# A nanobody against a winged helix DNA-binding domain

The binder, a nanobody, covered a surface of a winged helix DNA-binding domain-containing protein where a helix lay beside an exposed β-strand and a loop. The strand presented backbone groups for hydrogen bonding, along with a mixture of charged and nonpolar side chains.

Target sequence: MYNELDPVLSTPVRLAVVSALIKMKQADFSYLMEITKTTQGNLSHQLKKLNEAEYIEVIKTFKGNYPHTICKLTAKGRKAFEKYVEDIKKYLHL

Starting binder sequence: QVQLVETGGGLVQPGGSLRLSCTASGFISKHSSTTWYRQAPGKQRELVAVINSLDGSTNYTDSVRGRFTISRDNTKNMVYLQMNSLKPEDTAVYYCNVIFNDSWGQGTQVTVSS

A model of the two together, with the target as the first chain:
Amino acid sequence: MYNELDPVLSTPVRLAVVSALIKMKQADFSYLMEITKTTQGNLSHQLKKLNEAEYIEVIKTFKGNYPHTICKLTAKGRKAFEKYVEDIKKYLHL
Amino acid sequence: QVQLVETGGGLVQPGGSLRLSCTASGFISKHSSTTWYRQAPGKQRELVAVINSLDGSTNYTDSVRGRFTISRDNTKNMVYLQMNSLKPEDTAVYYCNVIFNDSWGQGTQVTVSS
Repeated sequence: MYNELDPVLSTPVRLAVVSALIKMKQADFSYLMEITKTTQGNLSHQLKKLNEAEYIEVIKTFKGNYPHTICKLTAKGRKAFEKYVEDIKKYLHL
Repeated sequence: QVQLVETGGGLVQPGGSLRLSCTASGFISKHSSTTWYRQAPGKQRELVAVINSLDGSTNYTDSVRGRFTISRDNTKNMVYLQMNSLKPEDTAVYYCNVIFNDSWGQGTQVTVSS
């Protein structure tokens, strides 16, 4: 009846990152810091967990001569989020 | 955890070439970018080149663009940095890494003499 919610998506920071990337083509590290309101170290840790799960791609590039980190949602990440939404609807009686 | 091993460094004359190799052991997400950094004495480690896993695109810092080429051999799980037209300013320890990896290898010394 109640399916287990994806543990990778069952933290506020990781859920917020993936939710934002559903709406956006990509997001840089600074934007993700702003919307999650977490520390740089914690965000980096959570992005690593999402990347290890293959839910996001992390692209490193340059903005000027400075390193710039961009995240994008993978097809696997999109499917995982869509399933998470369907599973949580049962908990919310929707 | 990922362990990185860099090889291919050495002493070369200005204008010379070197090819650096990066091997990694342990888990690497197929969605992670692979990077080359360098650190000259008394300076901070700087990003030199990147190859992105998603589209295979490459990016370089301005000082090496046109002289350095990053490439990947997926069959051998290796990443290379071909360094041509080397200058004394390229003297540094060169490190490879993957995104979010906390550990660094020992690096490989590149010295461009005179």

All structures and outcomes were computed predictions about the interface, and none was checked by experiment. Residues were numbered sequentially along each chain, without an antibody numbering scheme. Each design was built from and compared with the working design, the best found so far, and only changes that improved on it were carried forward.

## Phe100→Lys

Phe100, in the binder's CDR3 loop, lay against Leu47, Lys48 and Asn51 of the target helix and Val58 of the strand. With lysine in its place, predicted binding was much weaker. No reliable pose emerged, probably because a flexible, charged chain could not replace a ring on this largely nonpolar patch.

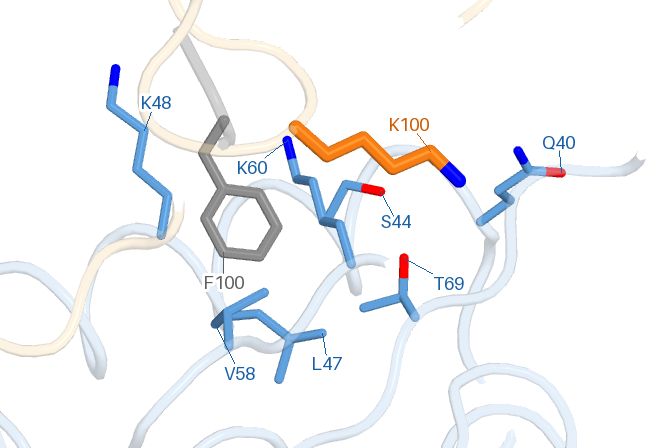
Phe100→Lys is shown with the old side chain gray, the new one orange, and target residues, including Leu47, Lys48 and Val58, blue. The close-ups each come from a single predicted structure, whose polar contacts are dashed; the text follows the consensus of the predictions, so the two can differ.

## Val50→Leu + Asn59→Phe

In CDR2, Val50 touched target Lys60, while Asn59 hydrogen-bonded to target Thr61 and contacted Phe62 beside it. The double change was far inferior by the score, and the binder could not be placed with confidence. Added bulk or the loss of a hydrogen bond may have been responsible.

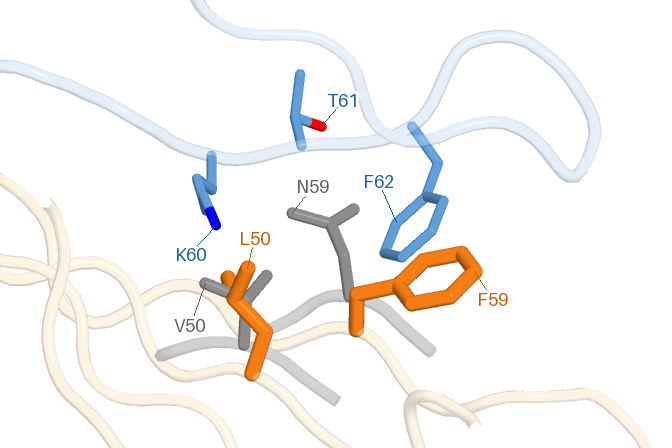
Val50→Leu + Asn59→Phe appears with target Lys60, Thr61 and Phe62.

## Asp102→Trp

Asp102 of CDR3 had no consistent contact with the target. Tryptophan left predicted binding about the same. Its ring only grazed target Ser44, suggesting that the position was too peripheral to contribute much.

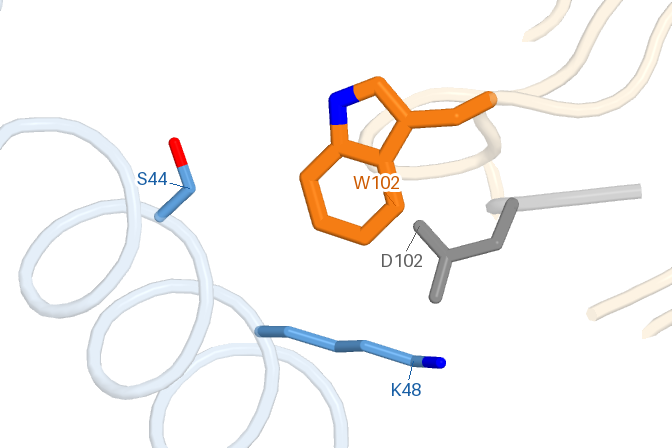
Asp102→Trp is shown with target Ser44 and Lys48.

## Ser33→Asp

Ser33 of CDR1 hydrogen-bonded to the backbone of target Val58. The aspartate design was comparable by the score and was not kept. It bonded to the backbone of target Lys60 instead, apparently trading one link to the strand for another.

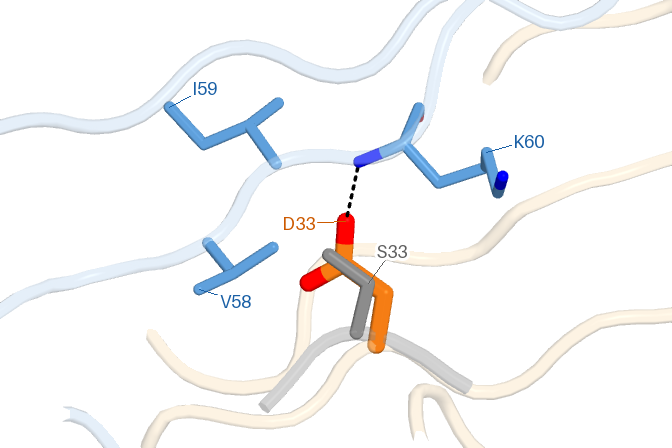
Ser33→Asp appears beside target Val58, Ile59 and Lys60.

## Ser29→Leu + Phe100→Ile

Ser29 of CDR1 bonded to the backbone of target Asn51, a residue that the binder's Phe100 also touched. Replacing both made predicted binding far weaker and left the pose uncertain. The design had given up a hydroxyl and an aromatic ring together, and either could have mattered.

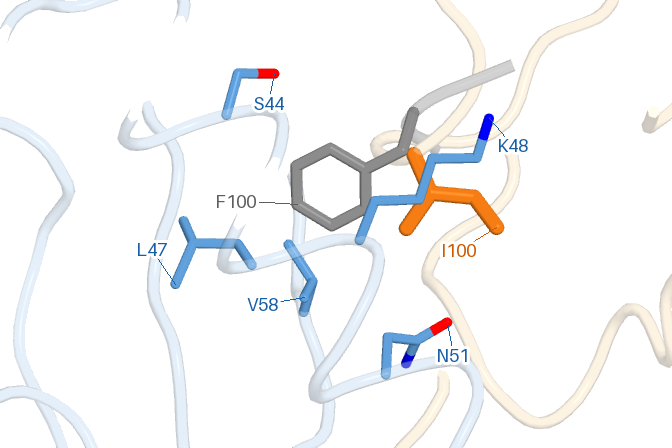
Phe100→Ile is shown with target Leu47, Lys48, Asn51 and Val58.

## Ile99→Pro

Ile99 of CDR3 rested against target Val58. With proline, the design was essentially level by the score and was set aside. The contact survived, although binder Phe100 no longer touched target Asn51. A compact nonpolar ring seemed an adequate substitute here.

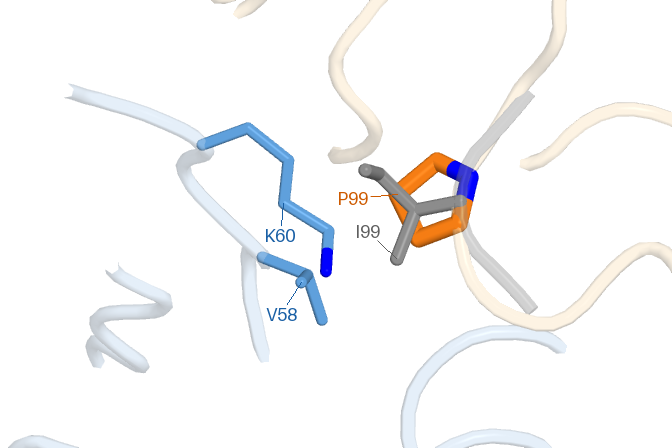
Ile99→Pro appears with target Val58 and Lys60.

## Ser53→His + Phe100→Gln

Ser53 of CDR2 had no regular partner on the target, whereas Phe100 spanned helix and strand. Predicted binding was weaker after the two changes, and no dependable pose was found. A polar amide in place of the ring was a plausible cause, but the histidine could not be excluded.

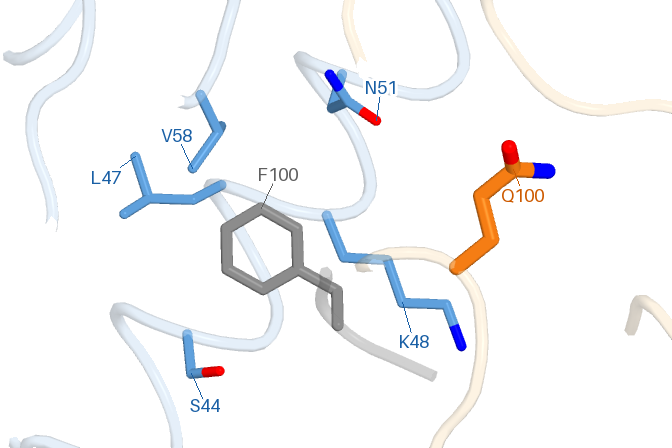
Phe100→Gln is overlaid on the earlier design's pose, near target Leu47, Lys48 and Val58.

## Phe100→Tyr + Asp102→Trp

This design added a hydroxyl to the ring facing target Leu47 and Val58, and again replaced the binder's peripheral Asp102. It was inferior by the score, with no well-defined pose. Since Asp102→Trp alone had been neutral, tyrosine was the likelier cause, perhaps because its hydroxyl found neither room nor a partner.

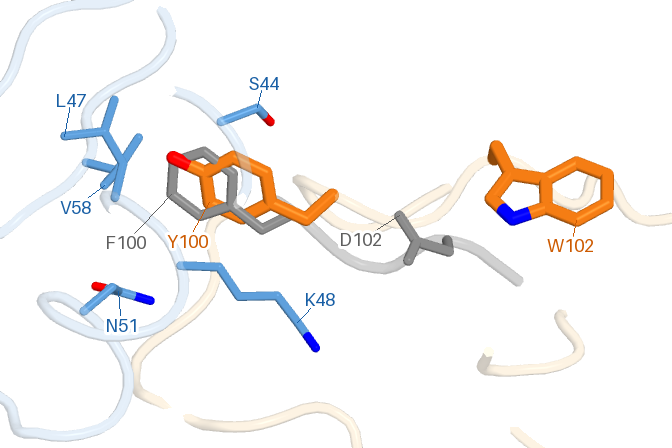
Phe100→Tyr + Asp102→Trp appears with target Ser44, Leu47, Lys48 and Val58.

## Ser53→Asn

The binder's Ser53, which made no lasting target contact, was exchanged for a somewhat larger polar residue. Predicted binding was much stronger, and this became the working design.

Asn53 made no lasting contact either. Elsewhere, binder Ile99 gained target Ile59, binder Phe100 exchanged target Asn51 for Ser44, and binder Leu54 lost its packing against target Glu57. The asparagine may have altered the shape of CDR2 and thus the seating of the binder, but the contacts did not explain so large a gain.

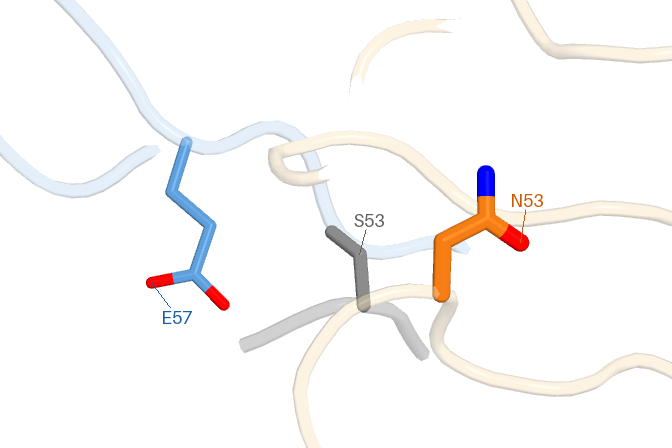
Ser53→Asn is shown with target Glu57.

## Asn59→Val + Phe100→Leu

In the working design, Asn59 bonded to target Thr61 and touched Phe62, while binder Phe100 covered target Ser44, Leu47, Lys48 and Val58. The aliphatic pair proved inferior by the score. Both new side chains kept those packing partners, but the hydrogen bond vanished, as did one from binder Ser33 to the backbone of target Lys60. Either the lost bonds or leucine's smaller surface could have accounted for the decline.

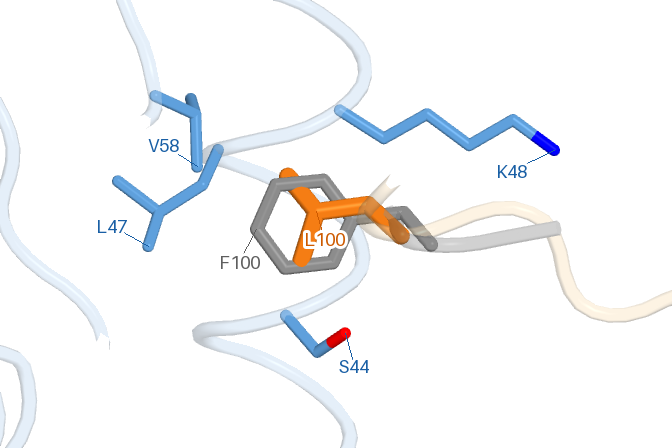
Phe100→Leu appears with target Ser44, Leu47, Lys48 and Val58.

## His31→Tyr

His31 of CDR1 lay against target Glu54, Glu57 and Thr74, and its backbone bonded to target Asn51 and Val58. Tyrosine weakened predicted binding. It held none of these contacts steadily, and new hydrogen bonds from binder Ser32 and Asn52 evidently did not compensate. The larger ring probably fitted this polar site poorly and displaced the loop.

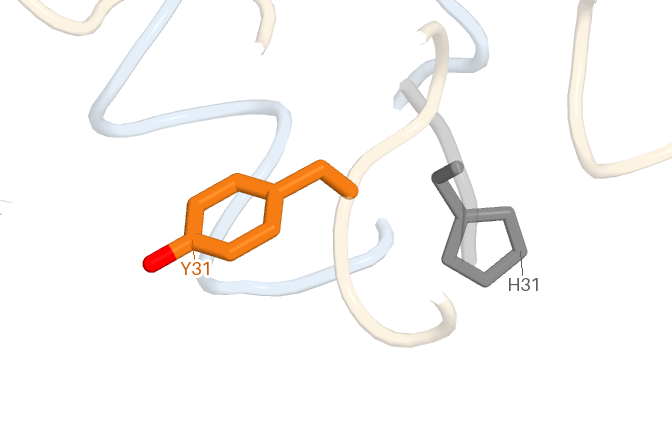
His31→Tyr is shown with the old binder overlaid on the new pose, where no target residue was near enough to draw.

## Val50→Asp

This change put a negative charge where the binder's valine had touched target Lys60. The design was far inferior by the score. Asp50 contacted target Lys60 and Phe62 but formed no salt bridge. The lysine gained a hydrogen bond from binder Tyr37 while losing its packing with binder Thr35 and Leu47. Lysine has a long hydrocarbon stem, which here seemed to favor nonpolar neighbors.

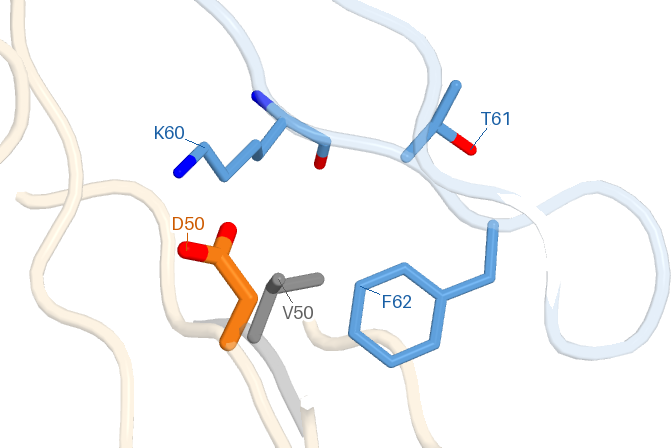
Val50→Asp appears with target Lys60, Thr61 and Phe62.

## Ile99→Glu

The binder's Ile99 lay across target Val58, Ile59 and Lys60. Glutamate made predicted binding much weaker. It did form a salt bridge with Lys60, yet that lysine again lost contact with binder Thr35 and Leu47. The charge pair apparently could not repay the disturbed packing and the cost of stripping water from a carboxylate.

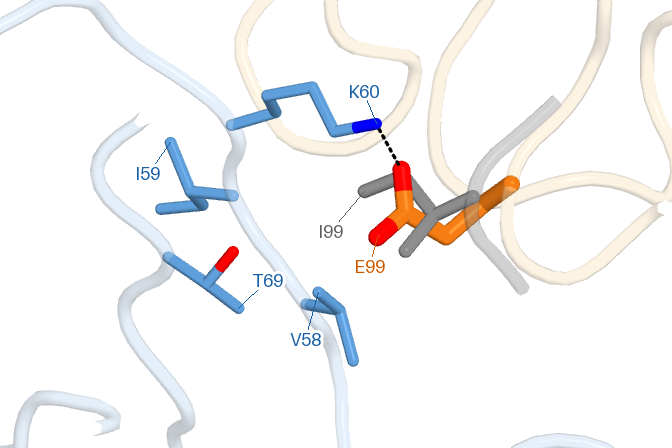
Ile99→Glu is shown with target Val58, Ile59, Lys60 and Thr69.

## Ser32→Gln + Ser33→Thr

In CDR1, Ser32 only brushed target Asn51 and Val58, while Ser33 touched target Lys60 and bonded to its backbone. The new design was superior by the score, and both changes joined Asn53 in the working design.

Gln32 hydrogen-bonded to target Asn51 and packed against it and Val58. Thr33 paired its backbone with that of target Val58, bonded to the strand backbone at Val58 and Lys60, and touched Ile59, which binder Ile99 released. A closer fit along the strand probably helped, although the two contributions could not be separated.

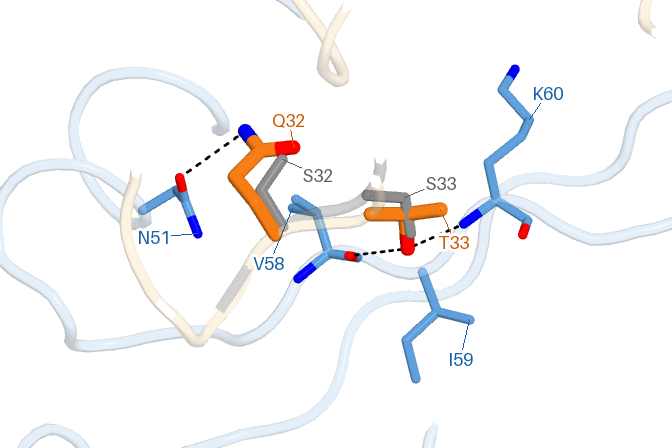
Ser32→Gln + Ser33→Thr appears with target Asn51, Val58, Ile59 and Lys60.

## Val50→Tyr

A large aromatic residue replaced the binder's valine beside target Lys60. Predicted binding became far weaker. Tyr50 bonded to the backbone of Lys60 and reached target Phe62, but binder Leu47 lost that same phenylalanine, and binder Asn52 lost a bond to target Glu57. The ring seemed to make its contacts at its neighbors' expense.

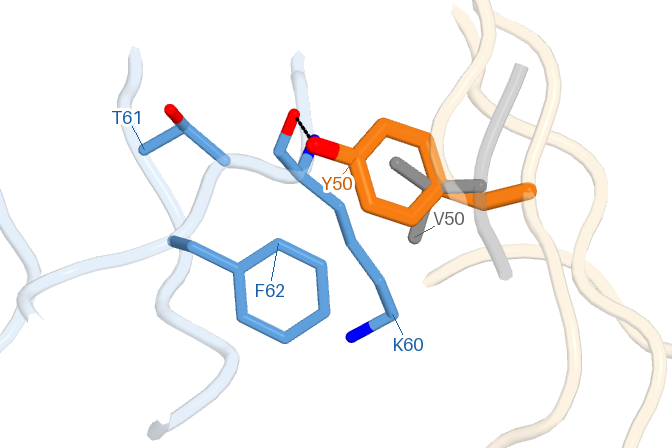
Val50→Tyr is shown with target Lys60, Thr61 and Phe62.

## Thr33→Asp + Ile99→Ser

Binder Thr33 bonded to the target backbone at Val58 and Lys60, and binder Ile99 packed against the same two residues. Changing both gave a design far inferior by the score, without a trustworthy pose. Aspartate had earlier been tolerated in place of serine, but here it removed threonine's contacts while position 99 lost its nonpolar bulk, so either change may have done the harm.

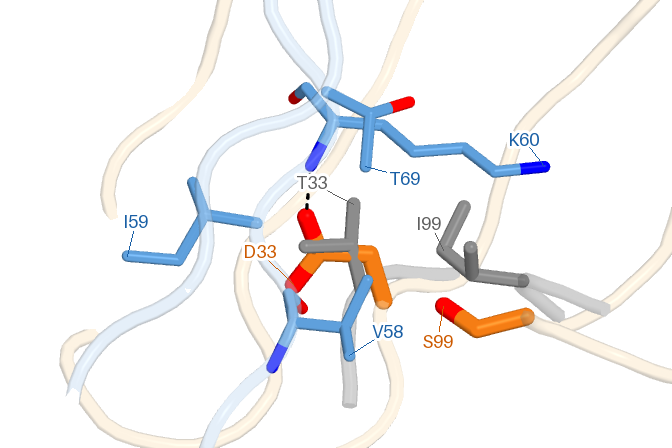
Thr33→Asp + Ile99→Ser appears with target Val58, Ile59, Lys60 and Thr69.

## Leu54→Val

Leu54 of CDR2 made only glancing contact with target Glu57. With the shorter valine, predicted binding was weaker. Val54 packed against Glu57 and binder Asp62 gained a bond to target Asn65, while binder Gln32 lost target Val58. These mixed shifts offered no clear explanation.

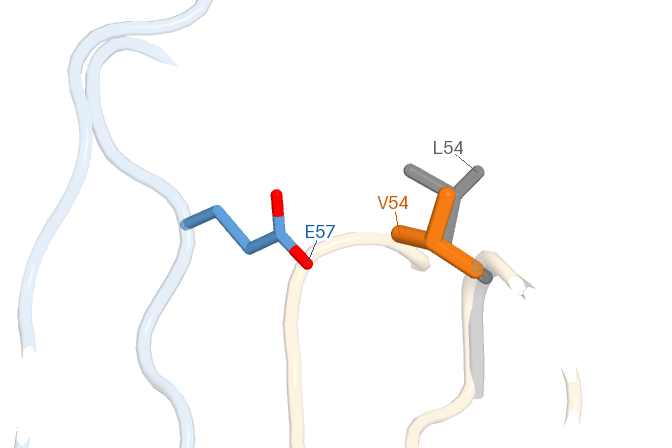
Leu54→Val is shown beside target Glu57.

## Asn52→Arg

Asn52 of CDR2 hydrogen-bonded to target Glu57. Arginine strengthened predicted binding and was kept. It formed a salt bridge with Glu57 and lay against target Ile59, while binder Leu54 regained its packing on the glutamate. A charged tip on a long stem plausibly suited these acidic and nonpolar neighbors well enough to outweigh the nearby positive charge of target Lys72.

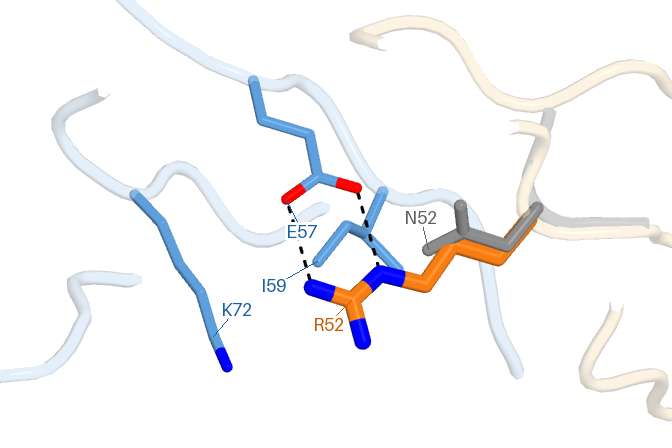
Asn52→Arg appears with target Glu57, Ile59 and Lys72.

## Ser32→Gln + Ser33→Thr + Asn52→Arg + Ser53→Asn

The best design overall carried these four changes. It was far superior to the starting binder by the score, and its interface was predicted with confidence.

Final binder sequence: QVQLVETGGGLVQPGGSLRLSCTASGFISKHQTTTWYRQAPGKQRELVAVIRNLDGSTNYTDSVRGRFTISRDNTKNMVYLQMNSLKPEDTAVYYCNVIFNDSWGQGTQVTVSS

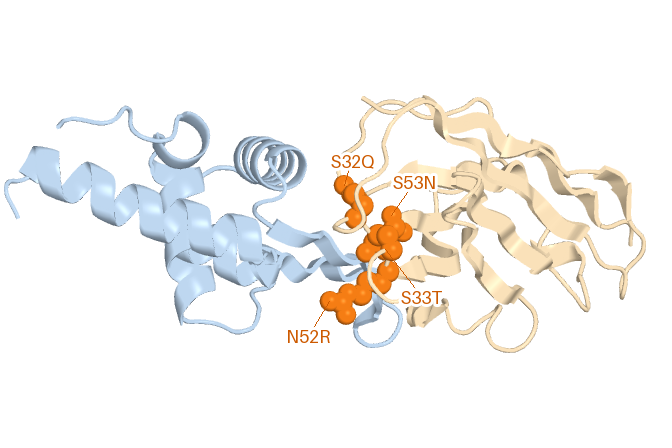
The whole final complex is shown with the target pale blue, the binder pale orange, and side chains that differ from the start as orange spheres.

## What the target favored

The predictions favored a binder whose CDR1 hydrogen-bonded along the target strand, with histidine at 31 and the pair of glutamine at 32 and threonine at 33. In CDR2 they favored arginine at 52 opposite target Glu57, leucine over valine at 54, and asparagine at 53, which seemed to act indirectly. Binder Asn59, Thr61 and Asp62 supplied further hydrogen bonds to target Thr61 and Asn65, although none was tested alone.

Nonpolar packing completed the modelled interface: phenylalanine at binder position 100 between helix and strand, a small valine at 50, and a nonpolar residue at 99, with framework Leu47 alongside. The predictions disfavored every design that replaced Phe100 or Val50, as well as tyrosine at 31. They also disfavored acids at 50 or 99, where target Lys60 appeared better served by nonpolar packing around its stem than by an opposite charge.